Student: The target is the thiol:disulfide interchange protein DsbD from Pseudomonadota, possibly a single domain: MALHVLDVKGLKCPLPILRAKKALAALEGGEELEVLATDAGAPDDFAAFCRQTGHVLVLSEEADGVFRLVLRHK

The starting nanobody, numbered sequentially like the target, is: QWQLVESGGGLVQAGGSLRLSCTASGFKESDVHAGWYRQTAGNEREWVAFIIDPNQPFYADSVKGRFTISRDNAKNTVYLQMNSLKPEDTAVYYCAAFDEDTLEFSWGQGTPVTVSS

Backbone model:
Amino acid sequence: MALHVLDVKGLKCPLPILRAKKALAALEGGEELEVLATDAGAPDDFAAFCRQTGHVLVLSEEADGVFRLVLRHK
Amino acid sequence: QWQLVESGGGLVQAGGSLRLSCTASGFKESDVHAGWYRQTAGNEREWVAFIIDPNQPFYADSVKGRFTISRDNAKNTVYLQMNSLKPEDTAVYYCAAFDEDTLEFSWGQGTPVTVSS
Repeated sequence: MALHVLDVKGLKCPLPILRAKKALAALEGGEELEVLATDAGAPDDFAAFCRQTGHVLVLSEEADGVFRLVLRHK
Repeated sequence: QWQLVESGGGLVQAGGSLRLSCTASGFKESDVHAGWYRQTAGNEREWVAFIIDPNQPFYADSVKGRFTISRDNAKNTVYLQMNSLKPEDTAVYYCAAFDEDTLEFSWGQGTPVTVSS
């Protein structure tokens, strides 16, 4: 299966986190979710989310105002 | 379908405290994705704080350290404890709950908070 992608560009906190939580609930352990976000707080929010839930923030990068965050299901 | 009822708003002097309550009905399961927005006249509704299940709070920078969001699952109630209030906190405060199944927010009718100097 191809990489699971969640597009939350244009959405502000708390929406990107809420959408990612739902998407991860449909995944198995070890599967990855790529999140595309534009909210300036997204990198910090997803780091905190992963710390709280036990998911792994595998990648966090920014290009042209878009954050690409890869989360691995615990 | 969530129905949300806010209470606790009012007039308070700067430096004071208020506690807002939001009681919800119609919750299905893990029914704790809820929080608060606020709005002043002529402006967009501003996010304030949100609890994401099981108990992960998030706060806007403008309120960190002064506001605390909490919940009582037995009462289906979410609280916003607002301390060290400032005149710029004056707004109508809306309770909001997020439904993971429909991906939609439900909103309360709003409770006004006025902070005088």

Tutor: All structures and binding outcomes here are computed predictions, not measurements.

Student: The binder's Phe50 touches target Pro14 and Leu18, and its Phe58 touches target Ile17 and Asp45. How does methionine in place of both affect the bound state?

Tutor: It is predicted to be essentially unaltered, so the start remains the running best. Both methionines keep those contacts, perhaps by being large and nonpolar, though binder Asp53 loses its salt bridge to target Lys21.

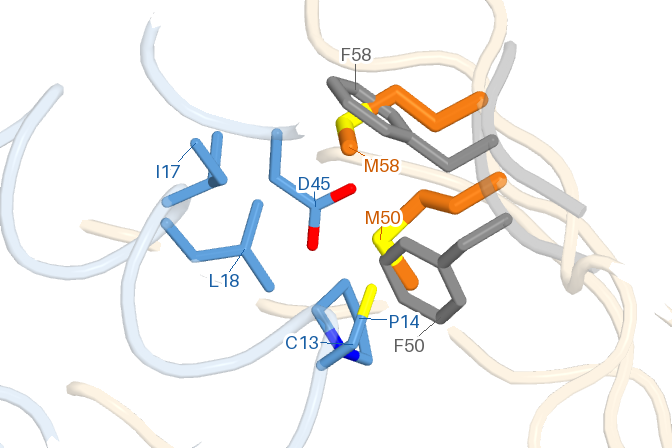
Methionines in place of Phe50 and Phe58 near target Pro14 and Ile17, with old side chains gray, new ones orange and the target blue. The close-ups each come from a single predicted structure, whose polar contacts are dashed; the text follows the consensus of the predictions, so the two can differ.

Student: Binder Gln56 contacts target Ala48, Phe49 and Gln52, Phe98 touches target Leu18, and Glu100 bonds to target Lys21 and Lys22. What do tyrosine, lysine and tryptophan in their respective places do to affinity?

Tutor: They reduce predicted affinity. No reliable pose emerges, so contacts cannot single out a cause.

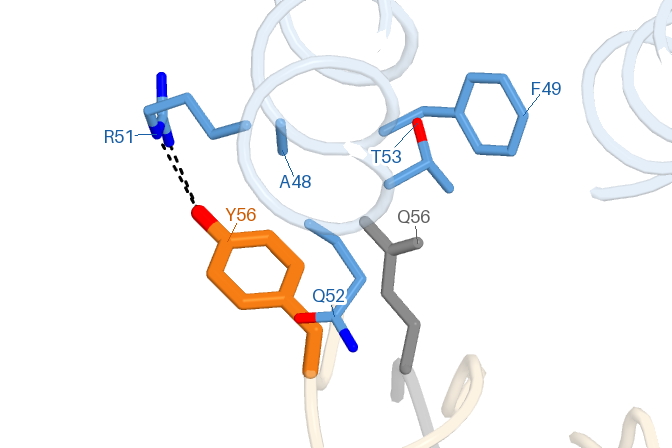
Tyrosine in place of Gln56 near target Ala48, Phe49 and Gln52.

Student: Is binding worse or better with valine in place of Phe98, on target Leu18, and aspartate in place of Glu100, by those lysines?

Tutor: Most likely neither, by prediction. Val98 still reaches Leu18 and Asp100 keeps the salt bridge to Lys21, which may preserve enough of the original chemistry.

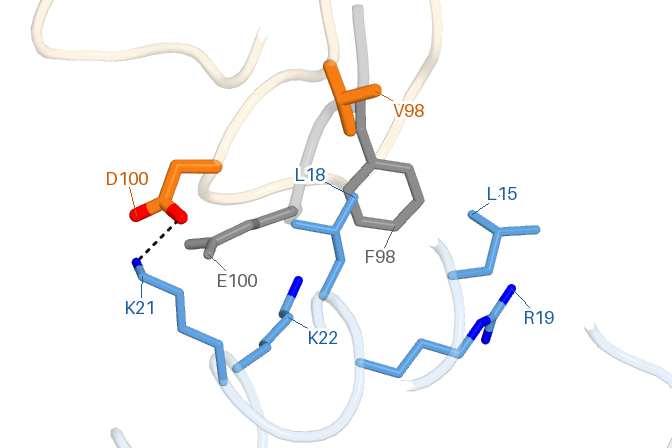
Valine and aspartate in place of Phe98 and Glu100 near target Leu18 and Lys21.

Student: Binder Asp53 pairs with target Lys21, Phe58 meets target Ile17 and Asp45, and Leu103 meets target Arg19. Good or bad for binding: arginine, histidine and tyrosine in their respective places?

Tutor: Bad, in the model, with no dependable pose. Arg53 might repel Lys21, but that swap is not isolated.

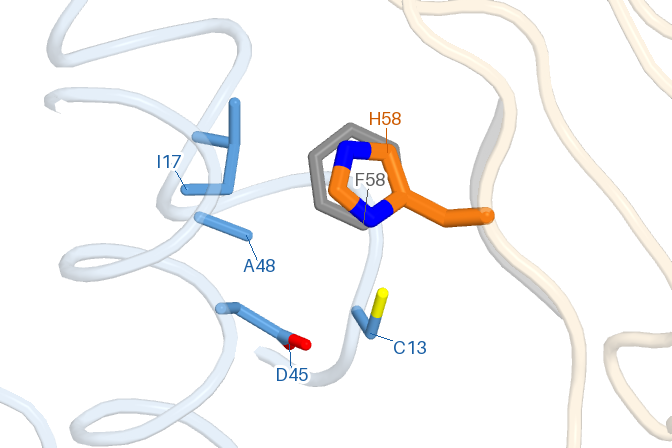
Histidine in place of Phe58, overlaid on the earlier pose near target Ile17 and Asp45.

Student: What happens to the bound state with only aspartate in place of Glu100, the partner of target Lys21 and Lys22?

Tutor: Its computed stability hardly changes. The backbone hydrogen bond to Lys22 stays while the salt bridge goes, suggesting that this bridge is dispensable.

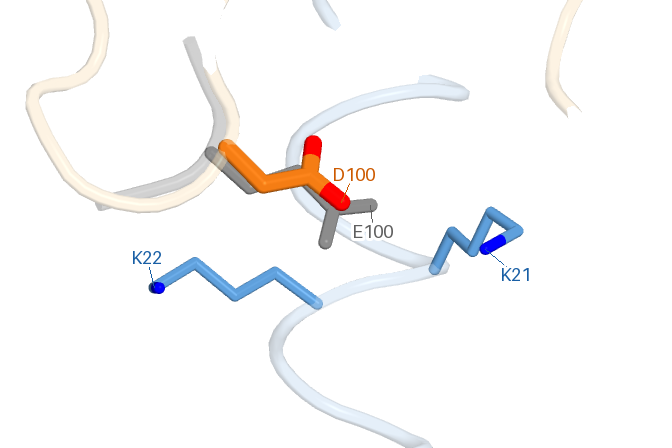
Aspartate in place of Glu100 near target Lys21 and Lys22.

Student: How does affinity respond to serines in place of Phe50 and Phe98, both on target Leu18, plus tyrosine in place of Glu100, by the target lysines?

Tutor: Predicted affinity stays about level. The serines largely let go of Leu18, but binder Tyr100 and Leu103 now lie against it, possibly compensating.

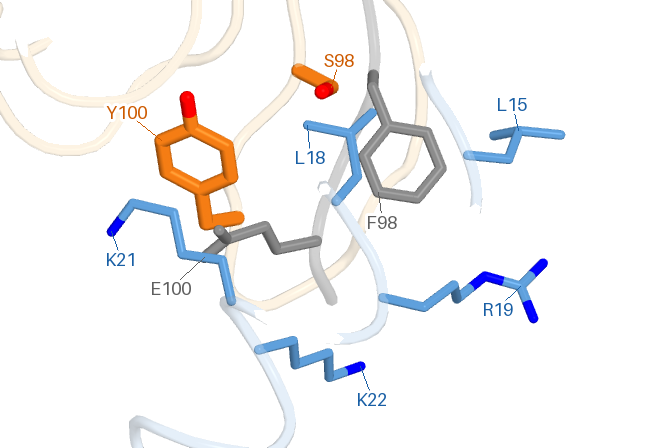
Serine and tyrosine in place of Phe98 and Glu100 near target Leu18 and Lys21.

Student: Binder Ile52 rests against target Ile17, Leu18 and Lys21. Is binding worse or better with lysine in its place?

Tutor: Worse, the model suggests, and the pose is uncertain. A positive charge probably sits poorly between nonpolar side chains and another lysine.

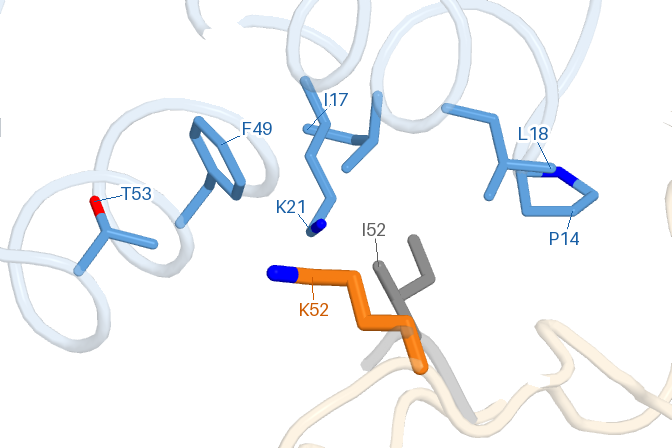
Lysine in place of Ile52, overlaid on the earlier pose near target Ile17, Leu18 and Lys21.

Student: Good or bad: aspartate in place of Phe58, beside target Ile17 and Asp45, with phenylalanine in place of Leu103, beside target Arg19?

Tutor: Bad for predicted binding, with no trustworthy pose. Asp58 could repel Asp45, though either swap may be responsible.

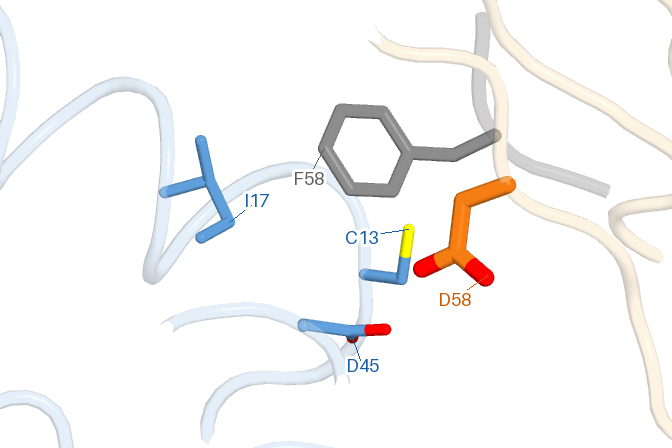
Aspartate in place of Phe58 near target Cys13, Ile17 and Asp45.

Student: Binder Ile52, Asp53 and Phe98 together cover target Ile17, Leu18 and Lys21. How does the bound state fare with threonine, asparagine and serine in their respective places?

Tutor: It is predicted to be destabilised, and its geometry is unclear. Losing nonpolar surface and a charge together may be too much.

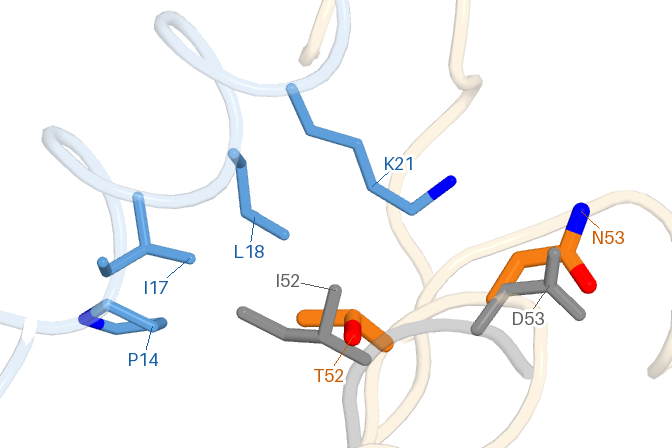
Threonine and asparagine in place of Ile52 and Asp53 near target Ile17, Leu18 and Lys21.

Student: Binder Gln56 hydrogen-bonds to the target's Ala48 backbone and touches its Phe49 and Gln52. What happens to affinity with leucine there, plus tryptophan in place of Phe98, on target Leu18?

Tutor: Predicted affinity rises, making this the running best. Leu56 nestles against the same three residues, Trp98 spans target Leu15 and Leu18, and binder Phe105 gains Leu18. Broader nonpolar contact plausibly outweighs losing the hydrogen bond and binder Asp53's salt bridge, but neither swap can be credited alone.

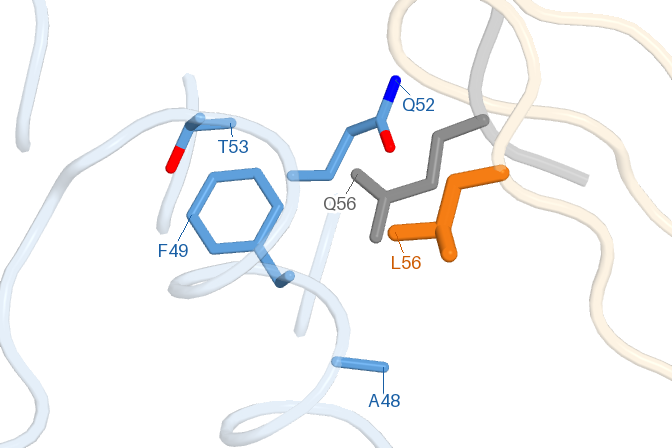
Leucine in place of Gln56 near target Ala48, Phe49 and Gln52.

Student: From there, is binding worse or better with isoleucine in place of Phe50, on target Pro14 and Leu18, and valine in place of Ile52, on target Ile17 and Leu18?

Tutor: Worse is the prediction. Val52 adds target Lys21, but Ile50 loses Leu18, and binder Leu56, Phe58 and Phe105 also shed contacts. The smaller pair may change how the surfaces fit.

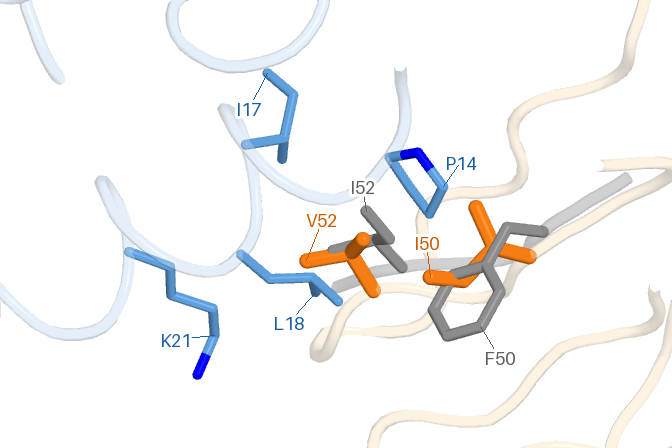
Isoleucine and valine in place of Phe50 and Ile52 near target Pro14, Ile17 and Leu18.

Student: Good or bad: proline in place of Phe58, which currently touches target Cys13, Ile17 and Asp45?

Tutor: Bad for modelled binding. Only the Cys13 contact survives, presumably because proline lacks the reach.

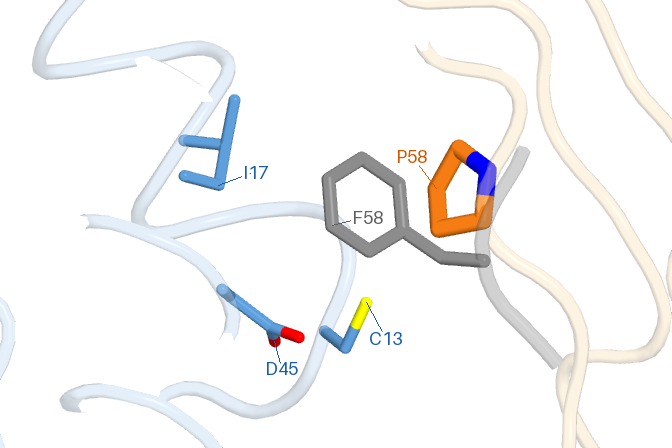
Proline in place of Phe58 near target Cys13, Ile17 and Asp45.

Student: Take leucine in place of Phe50, on target Pro14 and Leu18, and asparagine in place of Leu56, on target Ala48, Phe49 and Gln52. What becomes of the bound state?

Tutor: The model destabilises it and settles on no clear pose. Both swaps shrink the nonpolar surface, a possible cause.

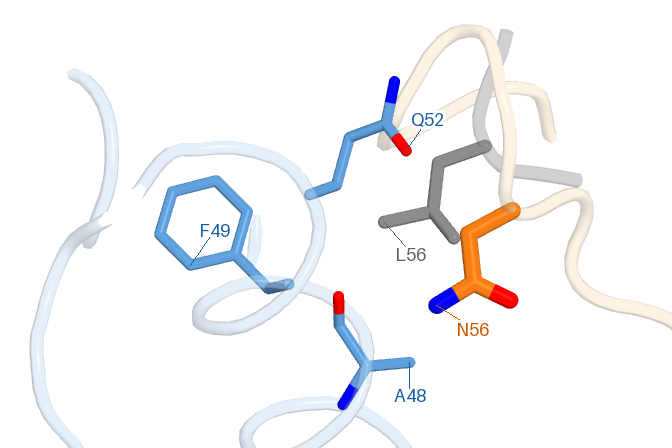
Asparagine in place of Leu56, overlaid on the earlier pose near target Ala48, Phe49 and Gln52.

Student: Binder Phe50 and Phe58 cover the patch around target Pro14 and Ile17, while Leu103 grazes target Arg19 and Lys22. What do methionine, isoleucine and isoleucine in their respective places do to affinity?

Tutor: They sharply reduce predicted affinity. Without a credible pose, blaming the loss of both aromatic rings is only a guess.

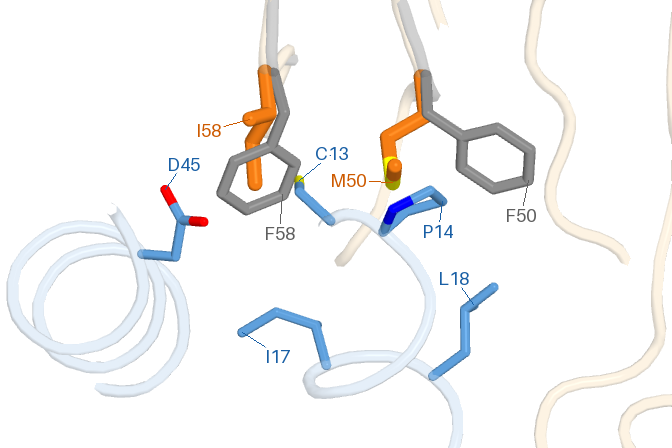
Methionine and isoleucine in place of Phe50 and Phe58, overlaid on the earlier pose near target Pro14 and Ile17.

Student: Is binding worse or better with aspartate in place of His33, which sits in CDR1 against target Leu18 and Lys21?

Tutor: Better, by prediction, and the swap joins the running best. Asp33 keeps the Leu18 contact and forms a salt bridge with Lys21, so charge pairing is the likely gain.

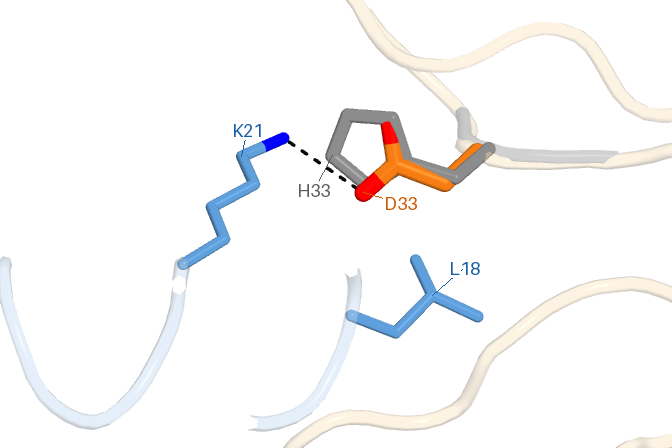
Aspartate in place of His33 near target Leu18 and Lys21.

Student: Good or bad on this background: aspartate in place of Glu100, whose backbone hydrogen-bonds to target Lys22?

Tutor: Neither, as computed, so Glu100 stays. Aspartate leans on Lys22 and keeps the backbone bond, which apparently does not need the longer side chain.

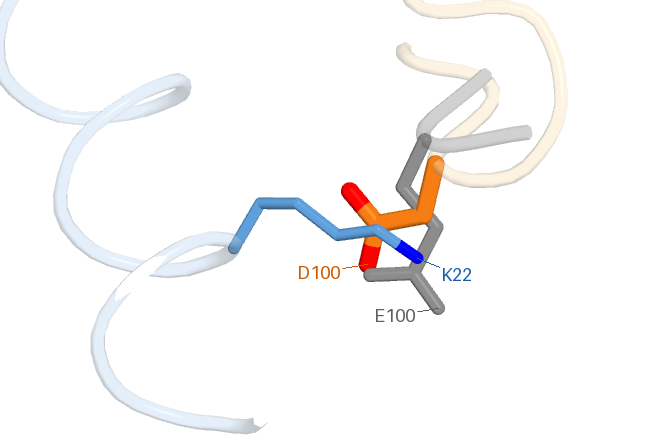
Aspartate in place of Glu100 near target Lys22.

Student: How is the bound state affected by methionine in place of Phe50, on target Pro14 and Leu18, with glutamine in place of Glu100, on target Lys22?

Tutor: It is predicted to be greatly destabilised. Met50 keeps its contacts, but Gln100 only brushes the target lysines, while binder Trp98 loses target Arg19 and binder Phe105 loses target Leu15. CDR3 may loosen, though that hardly explains so large a drop when earlier variants tolerate swaps at both positions.

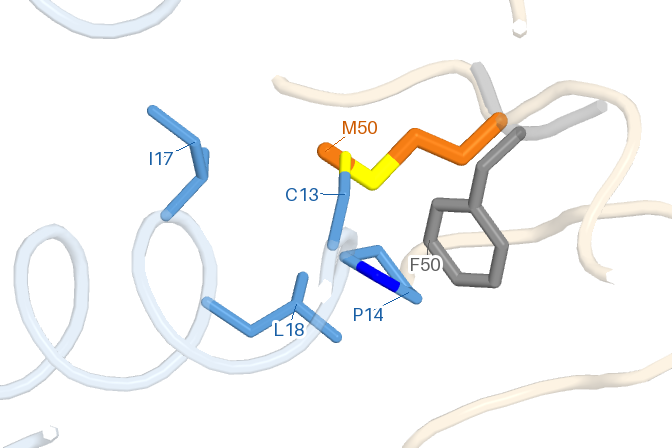
Methionine in place of Phe50 near target Pro14 and Leu18.

Student: Binder Ile52 touches target Ile17 and Leu18, Pro54 touches target Gln52, and Asn55 just skims that glutamine. What do leucine, threonine and glycine in their respective places do to affinity?

Tutor: They raise predicted affinity, and all are carried forward. Leu52 meets target Ile17 and Phe49, Thr54 hydrogen-bonds to Gln52 through backbone and side chain, and Gly55 still only skims it. Binder Asp53 also regains its bridge to target Lys21. Together the swaps may let CDR2 settle more snugly.

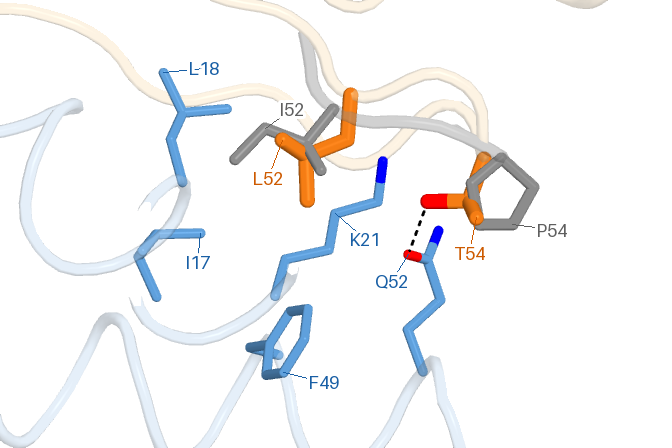
Leucine and threonine in place of Ile52 and Pro54 near target Ile17, Phe49 and Gln52.

Student: Is binding worse or better with valine in place of Phe58, on target Cys13, Ile17 and Asp45, and leucine in place of Trp98, on target Leu15, Leu18 and Arg19?

Tutor: Far worse, in the model. Val58 scarcely reaches target Pro14, and Leu98 holds only Leu18. New contacts from binder Glu100 and Leu103 to the target lysines seem unable to replace the large rings.

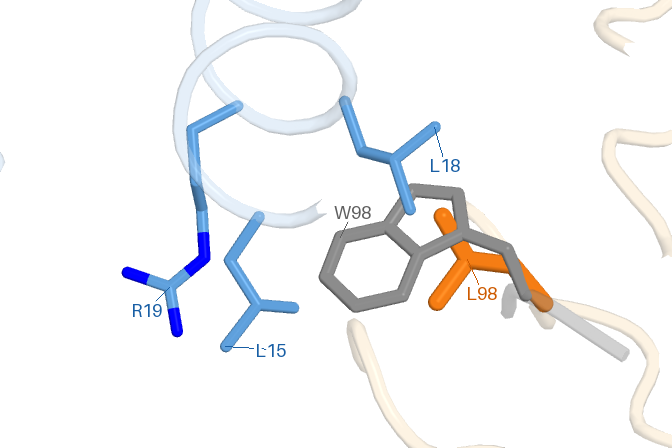
Leucine in place of Trp98 near target Leu15, Leu18 and Arg19.

Student: Which design is best overall?

Tutor: The one carrying Asp33, Leu52, Thr54, Gly55, Leu56 and Trp98. It is predicted to bind far better than the start, with moderate confidence in its interface: QWQLVESGGGLVQAGGSLRLSCTASGFKESDVDAGWYRQTAGNEREWVAFILDTGLPFYADSVKGRFTISRDNAKNTVYLQMNSLKPEDTAVYYCAAWDEDTLEFSWGQGTPVTVSS

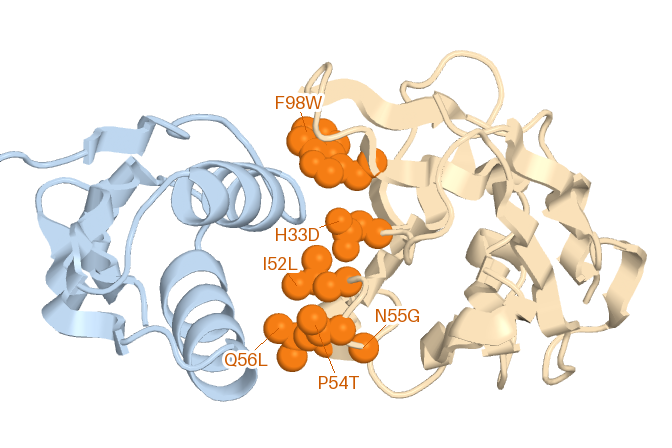
The final complex, with the target pale blue, the binder pale orange and side chains that differ from the start as orange spheres.

Student: What does this target want from a binder?

Tutor: The predictions favor broad nonpolar cover. Binder Trp47, Phe50 and Phe58 lie over the target's Cys13 and Pro14 loop and the adjoining helix, while Trp98 and Phe105 cover target Leu15 and Leu18. Binder Leu52 and Leu56 meet around target Phe49. Polar partners complete the fit: Asp33 and Asp53 for target Lys21, and Thr54 for target Gln52. Either acidic residue serves at binder position 100.

They disfavor lysine at binder position 52 and proline at 58. Combined swaps also argue, less directly, against small or polar side chains at 58, and against uncovering target Leu18 with nothing to compensate.